Mutating a nanobody against PqqD

The target was coenzyme PQQ synthesis protein D (PqqD) from Amycolatopsis cihanbeyliensis, and the binder was a nanobody.

Target sequence: MTFHEHVTMTETDYGVVLLDLRSGQYFQLNPTAATVVRILRDGGDVAGAVDAVVGAFDVDRQRAEQDVTALLSDLRDSGVLAP

Starting nanobody: QVQLQESGGGLVQAGGSLRLSCAASGSDFIVKETGWYRQAPGKQRELLASITSDGSINYADSVKDRFTISRDNAKNTVYLQINSLKPEDTAVYYCNSEGESPYYVGVVYWGQGTQVTVSS

Modelled complex:
């Protein structure tokens, strides 16, 4: 999975920000979402993102899978993730 | 997962009125502010009115005497009443909502727009 070419990712003091340069849509990510997005930026997949969330936040895997899936669905529907 | 749907646009004669609706659907989104905008051909999108979750309201000076924003929390819908319409009000009208979700500490969603056409 990859970001669409018109999306930028910026690390800030307040966390990770995604900006869609075509639409101007703006996403200020929380720590869990930032972890997922960093995995995808580095070429990871959904399973890798779920592993990272489970490891970093001590949450059960079923909840992490639900949360990652919901986030990725929203990012895809918003045009952040390329098909 | 959040979707905003504008409705209530159409063709209306000058002097008429329309009530535009911005209905929000989707789970886990906590709205902090909803705004109404318009964009006429060849112009930049302009803010007309906004309403916060605590009820604070702002209007652009150009429309403050003719437009009224309101909210129905039971229907997850924000309205824009647009009165005394003039041909120069012809535009696509958009809503947006800013808020929080389980993954975003800040995010803005936009609707697809509804056309308002005011004839002489």
């Amino acid at each position: 999975m990859t970001f669409h070419e018109h999306v930028t990712m910026t690390e800030t003091d307040y966390g990770v920000v995604l900006l869609d340069l075509r639409s101007g849509q703006y996403f200020q990510l929380n720590p869990t979402a930032a972890t997922v997005v960093r995995i995808l930026r580095d070429g990871g997949d959904v399973a890798g993102a779920v592993d990272a969330v489970v490891g970093a936040f001590d949450v059960d895997r079923q909840r992490a899978e639900q949360d990652v899936t919901a986030l990725l669905s929203d990012l895809r529907d918003s045009g952040v993730l390329a098909p | 997962q959040v979707q905003l749907q504008e409705s209530g646009g159409g063709l209306v004669q000058a002097g008429g009125s329309l009530r535009l609706s911005c209905a929000a659907s989707g789970s886990d989104f906590i709205v902090k502010e909803t705004g109404w905008y318009r964009q006429a051909p060849g112009k930049q999108r302009e803010l007309l009115a906004s309403i916060t979750s605590d009820g604070s309201i702002n209007y652009a000076d150009s429309v403050k005497d003719r437009f009224t924003i309101s909210r129905d929390n039971a229907k997850n819908t924000v309205y824009l009443q647009i009165n005394s319409l003039k041909p120069e009000d012809t535009a696509v009208y958009y809503c947006n909502s800013e808020g929080e979700s389980p993954y975003y500490v800040g995010v803005v969603y936009w609707g697809q727009g509804t056309q308002v056409t005011v004839s002489s």

The site comprised a strand running from Gly24 to Leu29, the loop residue Asn30, and a helical surface bearing Asp67, Ala70, Leu71, Asp74 and Leu75. The nanobody met it mainly through CDR3, residues 102 to 109, with numbering sequential along each chain. All structures and binding effects described here came from computation rather than experiment. Each mutant was made from, and compared with, the best design so far, called the template.

1. The CDR3 mutations Y103T and Y104F together came out behind in the prediction. Tyr103 had rested on the target's Ala70 and Leu71, while Tyr104 had lain among Phe27, Leu29, Leu71 and Leu75 and hydrogen-bonded to Asp74. The mutant could not be placed reliably. It lacked both a ring at 103 and a hydroxyl at 104, and either loss might have mattered.

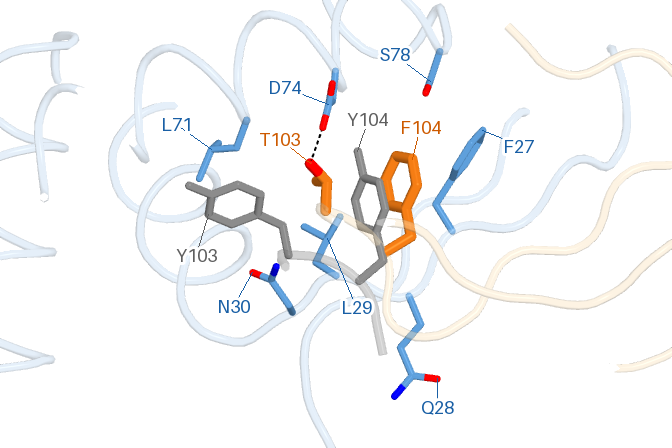
Y103T and Y104F near target Phe27, Leu29, Leu71 and Asp74, with old side chains in gray, new ones in orange and target residues in blue. In every panel, a dashed line is a polar contact in that particular model; only those that persist from model to model count as bonds in the text.

2. Combining Y103F with V105D gave a large predicted gain. Phe103 kept the backbone hydrogen bond to target Asn30 and the packing on Ala70 and Leu71, and also reached Asp74. Asp105, like the valine before it, paired with the backbone of Gln28 and touched Gln28 and Asn30. Nearby, the binder's Val108 exchanged its bond to Gln25 for backbone pairing with Tyr26, Trp110 bonded to Gln25, and Tyr104 lost touch with Leu71. Better pairing along the strand may have helped, although neither mutation could be credited alone. This mutant became the template.

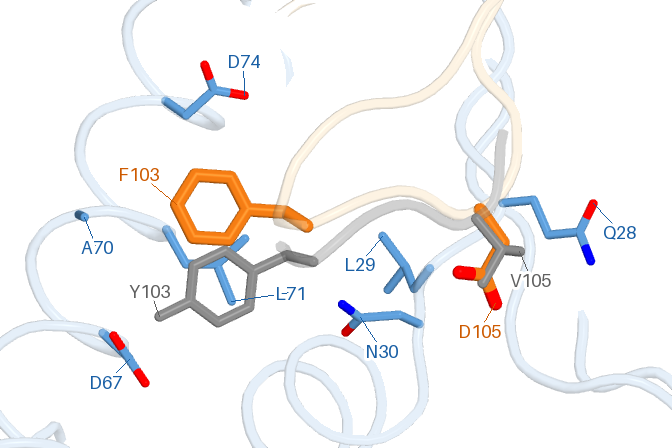
Y103F and V105D beside target Gln28, Asn30, Ala70, Leu71 and Asp74.

3. With F103M and V107I, the modelled interface deteriorated sharply. Phe103 had covered part of the target helix, and Val107 had sat against target Phe27, but no dependable binding geometry emerged for their replacements. A flexible methionine may have substituted poorly for a flat ring, or isoleucine may have crowded Phe27.

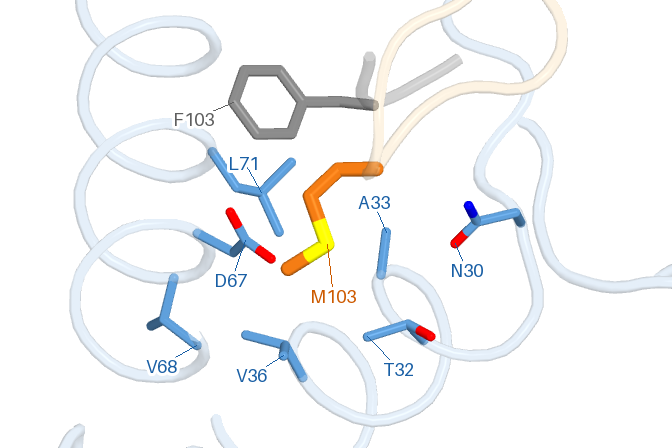
F103M with target Asn30, Ala33, Asp67 and Leu71.

4. F103P paired with V107L was predicted to be strongly deleterious. The mutant's position on the target was again uncertain. Proline has no backbone NH and restricts the chain, so it may have disturbed the pairing with target Asn30 as well as removing the ring. The effect of leucine beside Phe27 could not be separated from this.

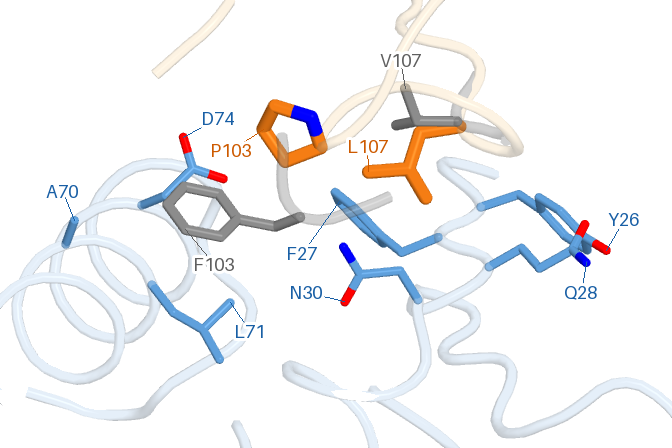
F103P and V107L, laid onto the template's pose, near target Phe27, Asn30, Ala70 and Leu71.

5. The mutations F103I and G106L were expected to reduce affinity greatly. Ile103 retained the bond to target Asn30 but packed only on Leu71, giving up Ala70 and Asp74. Leu106 preserved glycine's backbone pairing with Gln28 and added packing against it, while the binder's Trp110 lost its bond to Gln25. Thinner coverage of the helix was a plausible cause, though leucine may have contributed.

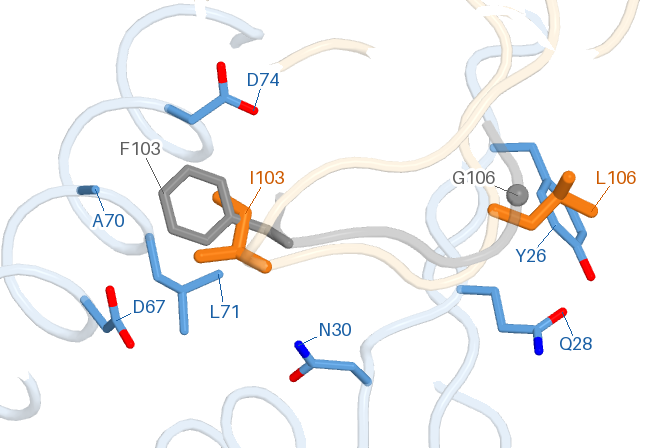
F103I and G106L near target Tyr26, Gln28, Ala70, Leu71 and Asp74.

6. On its own, Y104M produced a large predicted loss. Tyr104 had bridged the target's strand and helix, contacting Phe27, Leu29 and Leu75 and hydrogen-bonding to Asp74. With methionine, the complex could not be modelled with confidence. Hydrophobic character alone was apparently insufficient without tyrosine's ring and hydroxyl.

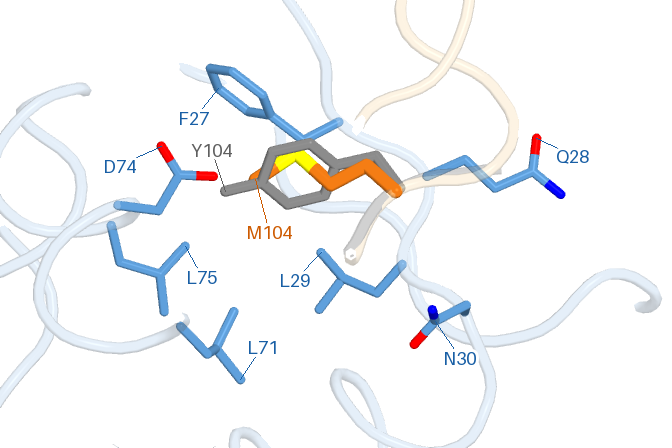
Y104M among target Phe27, Leu29, Asp74 and Leu75.

7. Y104G came out far behind in the prediction. Removing the side chain took away the means of packing between target Phe27 and Leu75 and of bonding to Asp74, and no convincing complex was found. Together with the methionine mutant, this suggested that Tyr104 anchored the loop.

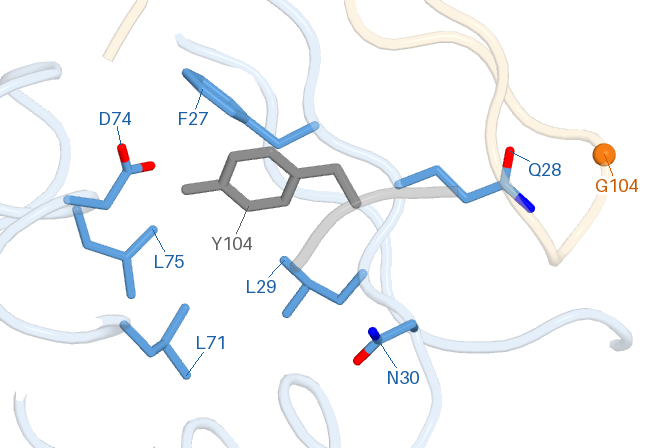
Y104G, laid onto the template's pose, with target Phe27, Leu29, Asp74 and Leu75.

8. When P102R and V108I were introduced, the modelled interface improved. Arg102 kept proline's backbone bond to target Asn30 and added a salt bridge to Asp67, although it also approached the like-charged Arg63. Ile108 paired with and packed against Tyr26 as valine had, and the binder's Trp110 lost its bond to Gln25. The salt bridge was the most evident explanation, but a contribution from isoleucine remained possible. Both mutations entered the template.

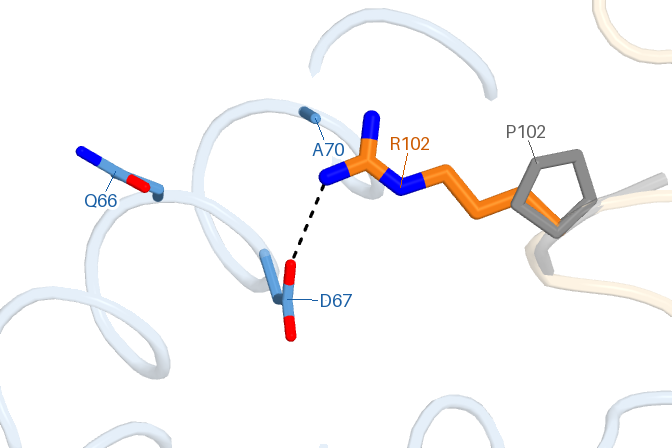
P102R beside target Gln66, Asp67 and Ala70.

9. The reversion F103Y was predicted to be deleterious. Tyrosine made the same contacts as phenylalanine, with target Asn30, Ala70, Leu71 and Asp74, so these did not explain the loss. Its hydroxyl may have been costly to accommodate without a bonding partner. This single mutation suggested that Y103F had supplied part of the gain in mutant 2.

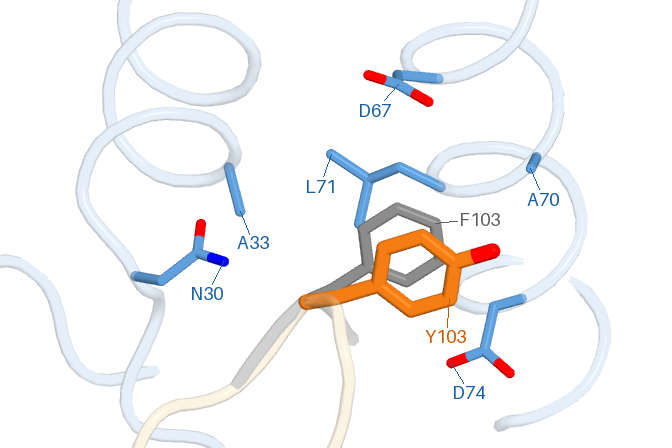
F103Y near target Asn30, Ala70, Leu71 and Asp74.

10. R102L together with F103L led to a severe predicted loss. Leucine at 102 could not form the salt bridge to target Asp67, and leucine at 103 offered no flat ring to Ala70 and Leu71. The model settled on no trustworthy arrangement, leaving each mutation's share unknown.

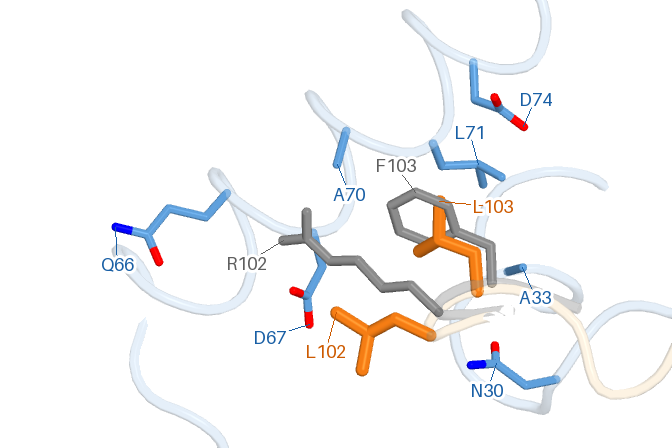
R102L and F103L near target Asp67, Ala70, Leu71 and Asp74.

11. A mutant carrying F103Y and D105L was expected to reduce affinity markedly. Tyr103 preserved the contacts of phenylalanine. Leu105 kept the backbone pairing with target Gln28 and packed on Gln28 as well as Asn30. Elsewhere, the binder's Gln1 lost a hydrogen bond to Ser78, and Tyr104 lost its packing on Asp74. The setback exceeded that of F103Y alone, implying that aspartate suited these polar surroundings better than leucine did.

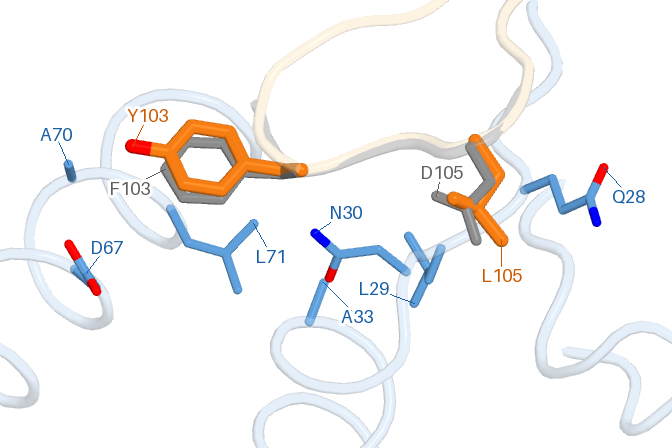
F103Y and D105L beside target Gln28, Asn30, Ala70 and Leu71.

12. I57T, in CDR2, was predicted to be neutral. Neither isoleucine nor threonine made lasting contact with the target, which probably explained why the change in polarity mattered so little. The template was left unchanged.

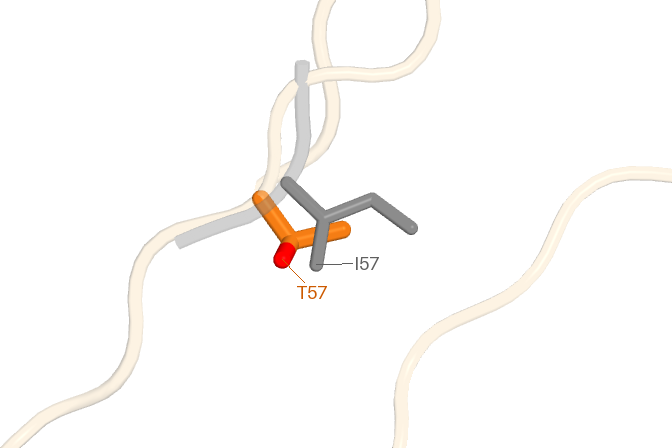
I57T, with no target residue near enough to be drawn.

13. The single mutation G106H was expected to enhance affinity. Glycine had offered only backbone pairing with target Gln28. Histidine maintained that pairing and laid its side chain against Tyr26 and Gln28. Its polar ring seemed well matched to an aromatic neighbor and an amide, covering surface that glycine had left unused. His106 was carried into the template.

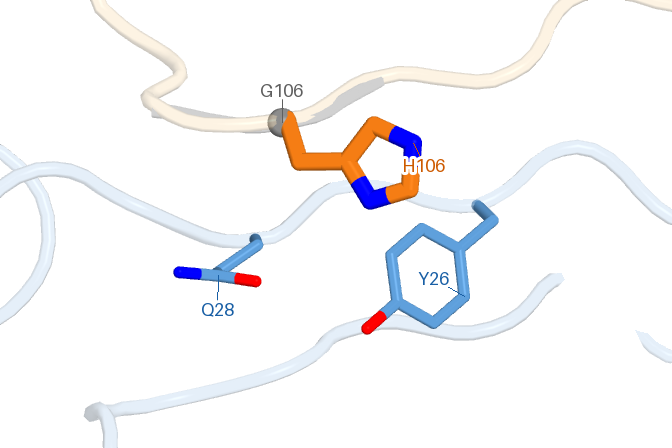
G106H beside target Tyr26 and Gln28.

14. With F103Q, the modelled interface deteriorated. Glutamine held the bond to target Asn30 and the contact with Leu71, and it packed on Asp67 and bonded to its backbone, but it lost Ala70 and Asp74. The binder's Asp105 and Trp110 gained packing on Gln28 and Gln25, respectively. These additions apparently failed to repay the loss of a nonpolar ring on the helix.

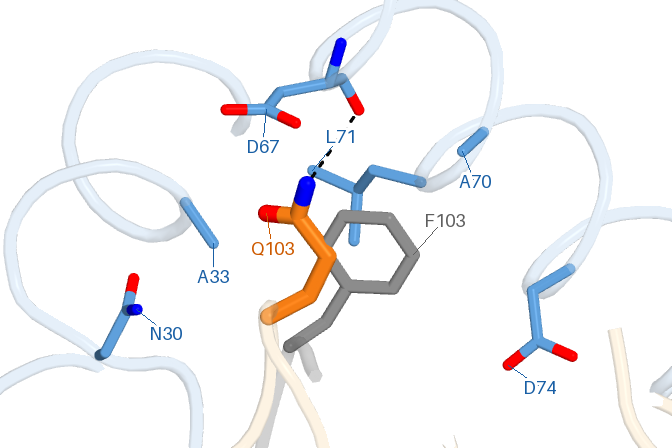
F103Q near target Asp67, Ala70, Leu71 and Asp74.

15. R102S and Y104R in combination were predicted to be highly deleterious. Serine could not replace the salt bridge to target Asp67. Arginine at 104 might in principle have paired with Asp74, but it brought a charge toward the nonpolar Phe27, Leu29 and Leu75. No reliable complex was obtained, so neither explanation could be checked.

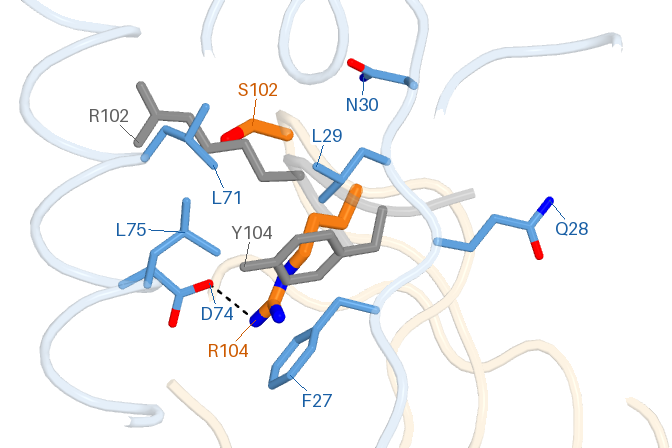
Y104R and R102S, with target Phe27, Leu29, Asp74 and Leu75.

16. H106Y with Y109S came out behind in the prediction. Tyr106 reproduced histidine's contacts with target Tyr26 and Gln28. Tyr109 had only grazed Gln25 and Phe27; serine brushed Gln25 alone, while the binder's Gln1 came to rest on Phe27. These small shifts did not clearly account for the loss, and either mutation could have caused it.

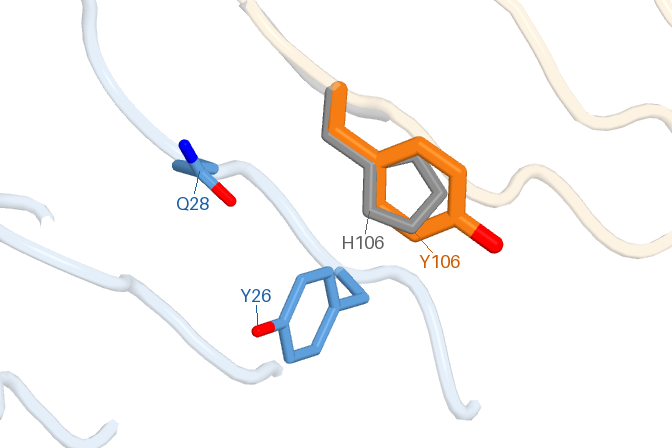
H106Y beside target Tyr26 and Gln28.

The best design overall was mutant 13, which carried P102R, Y103F, V105D, G106H and V108I. It came out far ahead of the starting nanobody in the prediction, and its interface was modelled with confidence.

Final nanobody: QVQLQESGGGLVQAGGSLRLSCAASGSDFIVKETGWYRQAPGKQRELLASITSDGSINYADSVKDRFTISRDNAKNTVYLQINSLKPEDTAVYYCNSEGESRFYDHVIYWGQGTQVTVSS

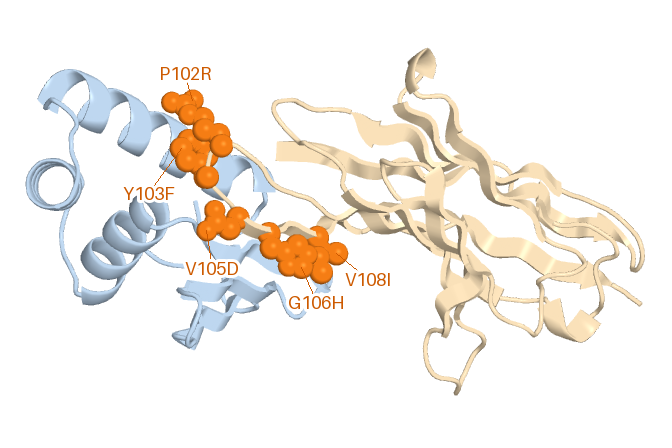
The whole final complex, with the target in pale blue, the binder in pale orange and side chains differing from the start as orange spheres.

The predictions favored a CDR3 that paired its backbone with target Tyr26, Gln28 and Asn30 while presenting aromatic side chains to the adjacent helix. Binder positions 103 and 104 appeared to carry the interface, with phenylalanine preferred over Ala70 and Leu71, and tyrosine reaching Phe27, Leu29, Leu75 and Asp74. Histidine at 106 added useful packing on Tyr26 and Gln28. Arginine at 102, facing Asp67, and aspartate at 105, beside Asn30, were also favored, though neither was tested alone. Valine at 107 and isoleucine at 108 supplied nonpolar contact with Phe27 and Tyr26, without being shown to be optimal. The changes to avoid, by these predictions, were replacing Tyr104, removing the ring or adding a hydroxyl at 103, and probably placing leucine at 105.